The target is a bacterial HTH tetR-type domain-containing protein.

Target sequence: MSEPRLLPLLDAPHPERRDAARNREALLLAAQRLVDHCGVDGVTMDAVAHEAGVGKGTVFRRFVSREGLMAALLNFSETEWQAAVMSGPPPLGPGAEPWDRLMAFGRSRLETTIKHADLIRHAGRAGSRSFAAYSFVAMHVRYLLGELHVTGDLPLLATALMAPLEAPILDQQVRIEGLDVDRVYAGWVDLARRVVRSP

Starting minibinder sequence: DVEELVKKFLDQKEDVIKKSIKKAKRLIKEWKKATKEGDEERLKELKKEMKEFIVQVKDQVKMLKFYSEPIFELIVFEIKRKFFNKD

All structures and binding effects described here are computed predictions, not measurements.

The first design applies M63L and E73L to the starting binder, which is the initial baseline. In the binder's second helix, M63 rests against target M86 and Y143, and E73 forms a salt bridge with target R142. The pair likely disfavors complex formation and is dropped. L63 keeps both partners and adds target H140, but the salt bridge disappears and the binder's first helix gives up several contacts. Either the lost charge pair or the fit of a branched side chain at position 63 could be responsible.

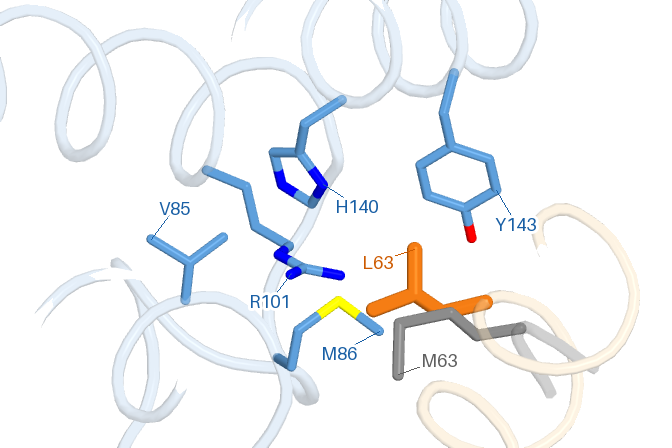
M63L near target M86, H140 and Y143, with the old binder overlaid on the new pose; in close-ups, old side chains are gray, new ones orange and target residues blue. Here and below, any dashes link polar atoms that lie close in one sampled model; the text follows the consensus of the predictions, so the two can differ.

F66M replaces a binder ring that lies against target R142 and Y143. In summary, the prediction is a neutral change, and the baseline stands. M66 retains Y143, while binder P70 takes up contact with R142, which suggests that position 66 does not require an aromatic ring.

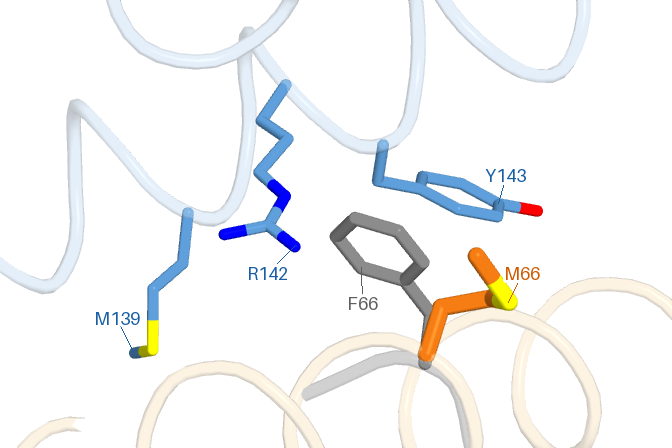
F66M beside target M139, R142 and Y143.

The next design combines Q12N and E73A. Q12, in the binder's first helix, hydrogen-bonds to target Q82 and touches M86, while binder E73 pairs with target R142. The predicted affinity roughly equals that of the baseline, and neither edit is kept. The shorter amide preserves the contacts of Q12, whereas A73 has no lasting partner. The salt bridge therefore seems dispensable, which casts some suspicion on M63L in the first design.

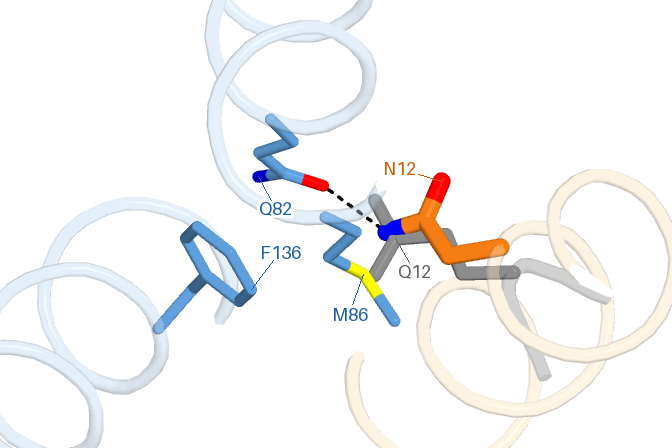
Q12N with target Q82, M86 and F136.

E4F and F66L alter both helices, where binder E4 meets target A132 and binder F66 meets target R142 and Y143. Together they are predicted to disfavor complex formation strongly, and are discarded. The binder cannot be placed reliably on the target, so there are no contacts to explain the loss or assign it to one edit.

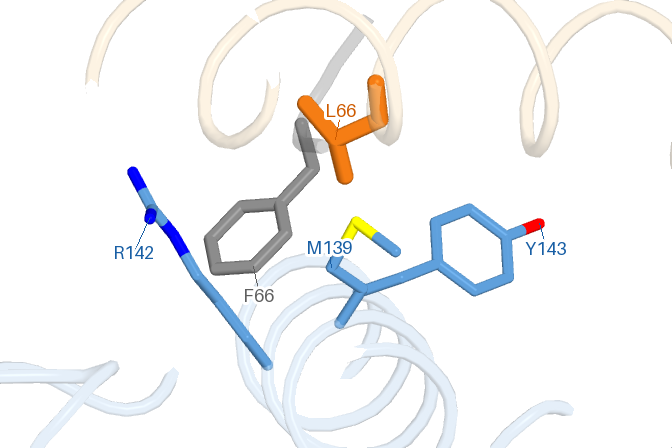
F66L alongside target M139, R142 and Y143.

V2A shortens a binder residue that grazes target F131, and V55I enlarges one that sits against G95 in a target loop. The computed result amounts to a neutral change, leaving the baseline in place. Both new residues keep their predecessors' contacts, with small rearrangements elsewhere, so these positions appear to tolerate modest changes in aliphatic size.

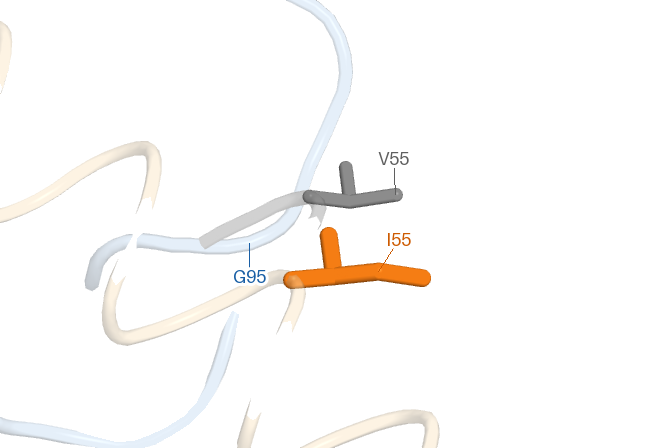
V55I next to target G95.

F72K changes a residue of the binder's second helix that has no persistent contact with the target. The predicted affinity exceeds that of the baseline, and this design takes its place. K72 does not engage the target either, and the only contact change, binder Y67 leaving target M86, does not explain the gain. Lysine may simply suit a position outside the interface better than a hydrophobic ring does.

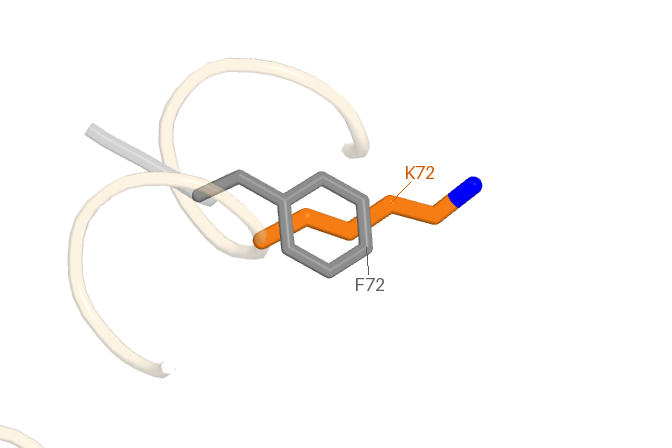
F72K, with no target residue near enough to draw.

With K72 carried forward, L64M and Y67D are introduced together. Binder L64 only brushes target M86, whereas binder Y67 nestles against target F136, M139 and H140 and hydrogen-bonds to the histidine. The pair likely disfavors complex formation by a wide margin and is not adopted. No dependable bound arrangement emerges. Putting a short, charged aspartate against a largely hydrophobic patch is the more plausible cause, although the edits are not separated.

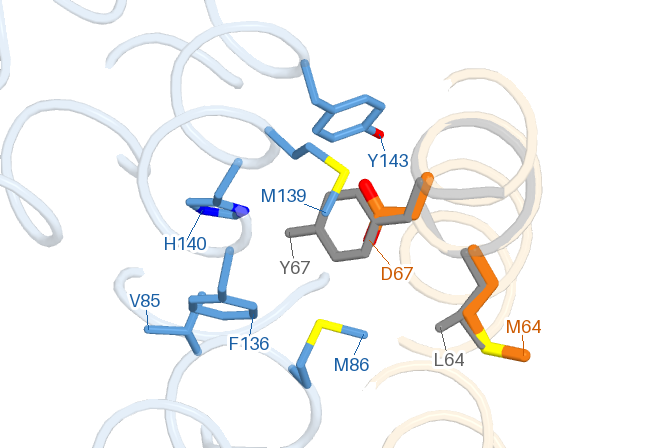
Y67D and L64M among target M86, F136, M139 and H140.

Q56K replaces a binder glutamine that touches target P94 and hydrogen-bonds to the backbone of G88. The predicted effect is neutral overall, so Q56 stays. K56 keeps P94 and leans on target S87, bonding to its backbone instead. One backbone hydrogen bond apparently substitutes for the other.

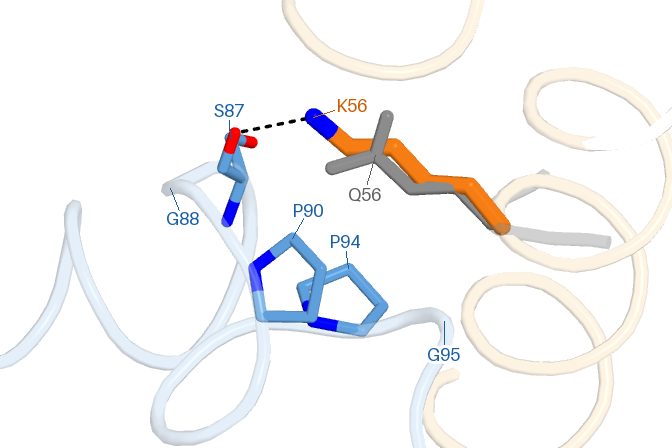
Q56K near target S87, G88 and P94.

E4N, K62R and L64N come as a group. Binder E4 contacts target A132, and L64 skims target M86; binder K62 lies along target Y143 and E147, forming a salt bridge with the latter. The modelled affinity trails far behind that of the baseline, which is retained. Without a trustworthy pose, the cause remains open. Arginine preserves the charge but changes its geometry, and asparagine, a poor helix former, may unsettle either helix.

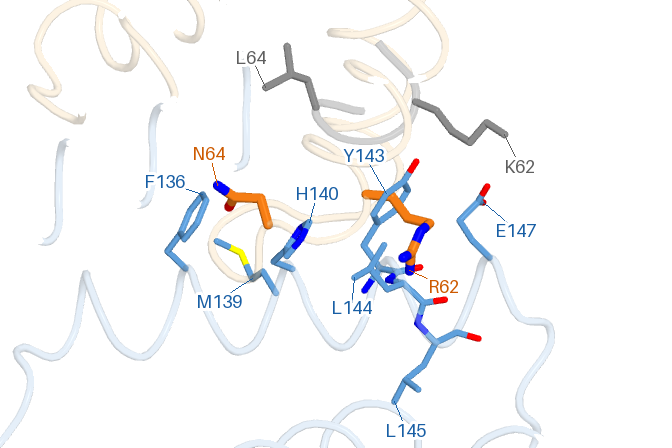
K62R and L64N overlaid on the earlier design's pose, with target H140, Y143 and E147.

K19Q edits a binder residue in marginal contact with target S87, and M63Q edits the methionine against target M86 and Y143. The prediction for the pair is a large setback, and both are dropped. Again the binder has no reliable placement. Glutamine is close to methionine in length but polar, so it may be costly to bury against these hydrophobic neighbors, though a contribution from K19Q cannot be excluded.

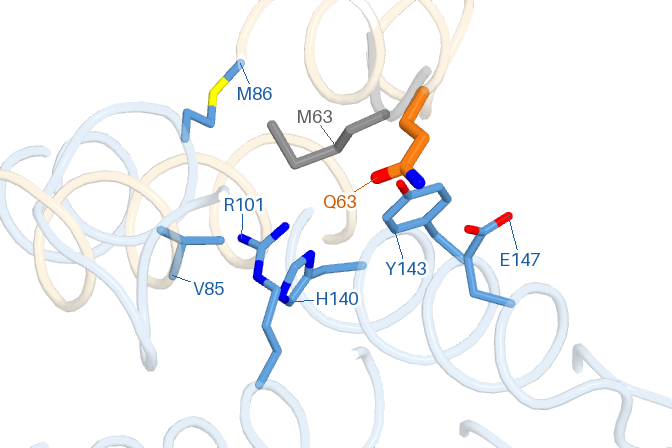
M63Q overlaid on the earlier design's pose, with target M86, H140 and Y143.

Another design brings together V16I, F66S and E73K. In the baseline, binder V16 touches target M86, F66 touches target R142 and Y143, and E73 no longer has a steady partner. The combination likely favors complex formation and becomes the baseline. I16 stays on M86 and S66 on Y143, while binder Y67 regains M86 and binder D59 packs against target R101. K73 lies near the like-charged R142, ordinarily a liability. Fuller packing around M86 may outweigh this, but no single edit can be credited.

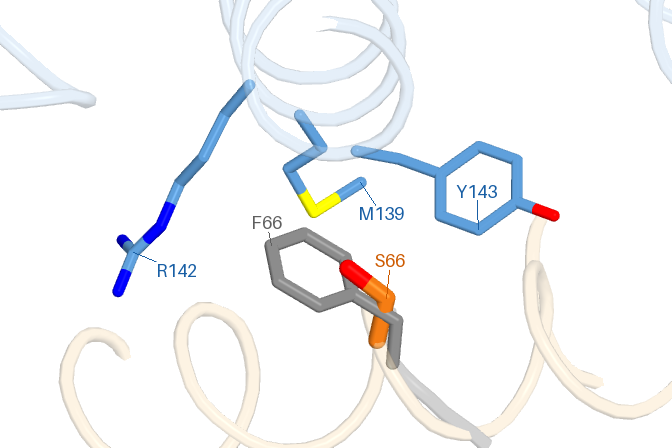
F66S with target M139, R142 and Y143.

E4F and Q12L make the binder's first helix more hydrophobic at positions that touch target A132 and M86, respectively. The expected affinity trails that of the baseline, and the edits are set aside. F4 remains on A132 and L12 adds target F136 to M86, while binder D59 loses its packing against target R101. These contacts do not readily explain the decline. E4F has now appeared in two unfavorable designs, which makes it suspect without isolating it.

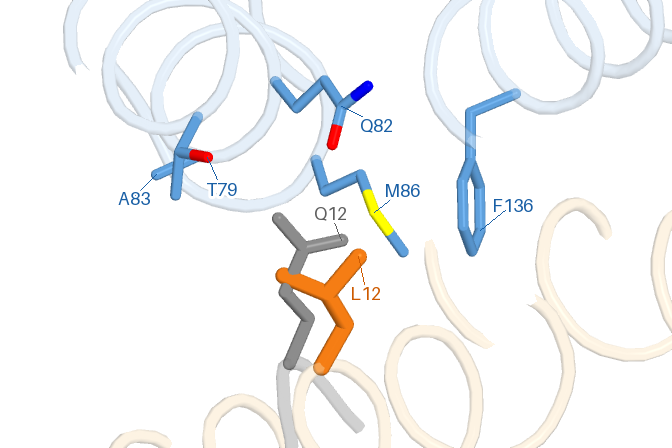
Q12L facing target Q82, M86 and F136.

V2G, K8P and D59N are applied together. Binder V2 rests on target F131, and K8 hydrogen-bonds to target N75 and T79. Binder D59 forms a salt bridge with target R101, touches P94, and hydrogen-bonds to Y143 and the G95 backbone. The set is predicted to disfavor complex formation heavily and is rejected. G2 and P8 lose hold of the target, and N59 keeps only P94 and G95. Removing the charge opposite R101 could account for this, as could placing glycine and proline in a helix.

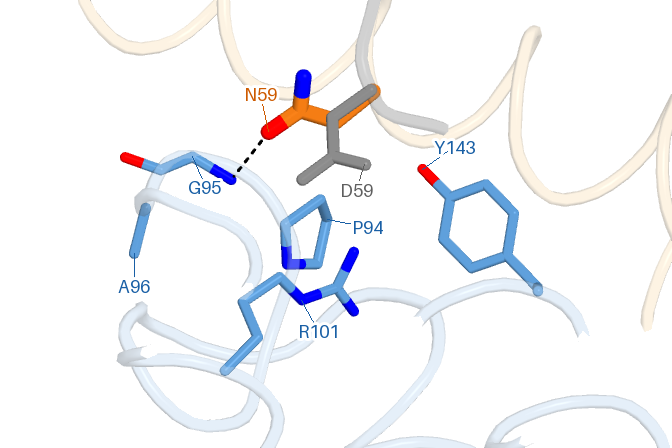
D59N amid target P94, G95, R101 and Y143.

Q60H and P70Y both fall in the binder's second helix. Q60 touches target P94 and hydrogen-bonds to the M86 backbone, while P70 sits on target M139. In sum, the computed outcome is a large setback, and the baseline holds. H60 reproduces the glutamine's contacts and Y70 adds target R142, but binder D59 and K62 lose packing against target R101 and E147, respectively. The bulkier rings may disturb the seating of the helix, although the contact changes seem small for such a loss.

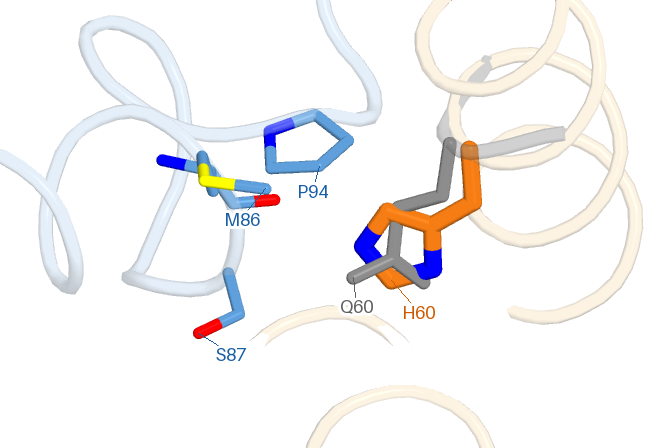
Q60H beside target M86, S87 and P94.

D1M changes the binder's N-terminal residue, which scarcely reaches target F131, and Q12W changes the glutamine on target M86. The predicted affinity conferred by the pair exceeds that of the baseline, and both edits are carried forward. M1 settles against F131, while W12 spans target M86, F136 and M139 and hydrogen-bonds to Q82. An indole offers both a broad nonpolar face and a hydrogen-bond donor, a combination that asparagine and leucine lack. That may explain the gain, though M1 could share in it.

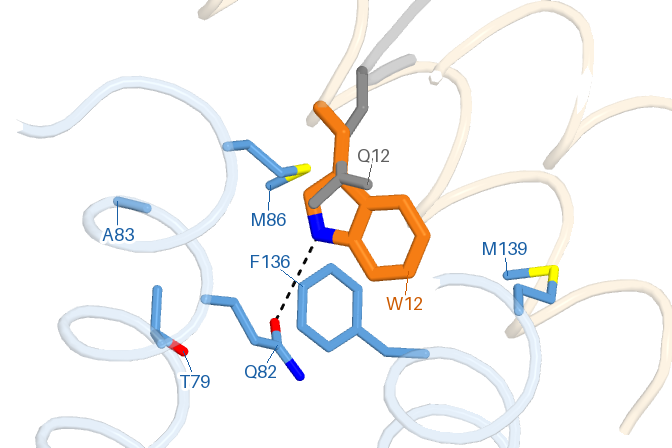
Q12W with target Q82, M86, F136 and M139.

Y67S removes the binder ring that contacts target F136 and M139 and hydrogen-bonds to H140. This edit likely disfavors complex formation to a large degree, so the tyrosine stays. S67 makes only glancing contact with M139, and binder W12 and I16 lose target M139 and M86, respectively, despite new contacts nearer the binder's N-terminus. Because the edit stands alone, it points to Y67 as an anchor that a small polar residue cannot replace, consistent with the design containing Y67D.

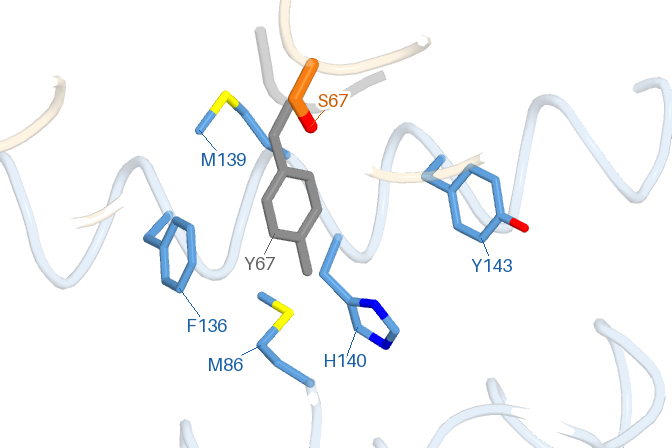
Y67S near target F136, M139 and H140.

R26Q and K29E make the binder's first helix less positive at positions with no sustained target contact. The prediction comes out as a neutral change, and the edits are not retained. Neither new residue engages the target, so charge here probably matters little to the interface.

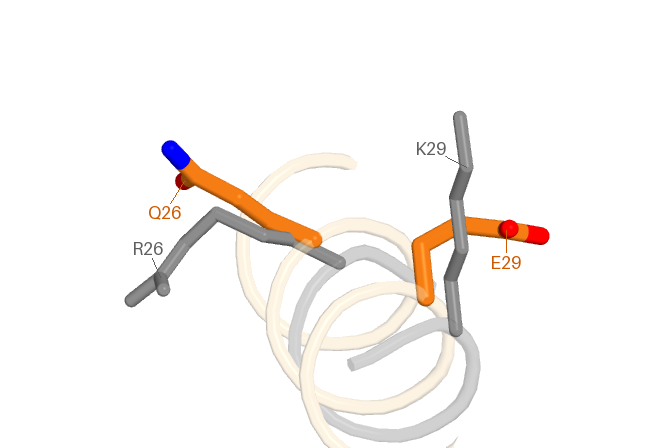
R26Q and K29E, with no target residue close enough to show.

The best design overall carries D1M, Q12W, V16I, F66S, F72K and E73K. It is predicted to bind far better than the starting binder, and its interface is modelled with confidence.

Final minibinder sequence: MVEELVKKFLDWKEDIIKKSIKKAKRLIKEWKKATKEGDEERLKELKKEMKEFIVQVKDQVKMLKSYSEPIKKLIVFEIKRKFFNKD

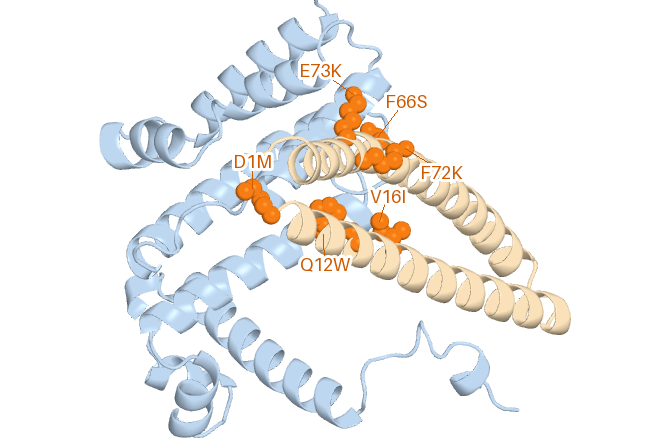
The whole final complex, with the target in pale blue, the binder in pale orange and side chains that differ from the start as orange spheres.

The predictions favor a binder that covers the target's M86, F136, M139 and Y143 with large, mostly nonpolar side chains. The clearest requirement is tyrosine at binder position 67, which also hydrogen-bonds to target H140. Tryptophan at 12, methionine at 63 and an aliphatic residue at 16 complete this surface, although their support comes from combined edits. Around it, the favored design pairs binder D59 with target R101 and binder K62 with target E147, bonds Q60 to the target's M86 backbone, and lays M1 and L5 against target F131. Binder positions 55, 56, 66 and 73 appear more permissive, and lysine is preferred to phenylalanine at 72, outside the interface.

The predictions argue most directly against a small polar residue at binder position 67. With less certainty, since these edits came in groups, they discourage neutralizing D59, putting glutamine or leucine at 63, adding aromatic rings at 4, 60 or 70, and introducing glycine or proline into the first helix.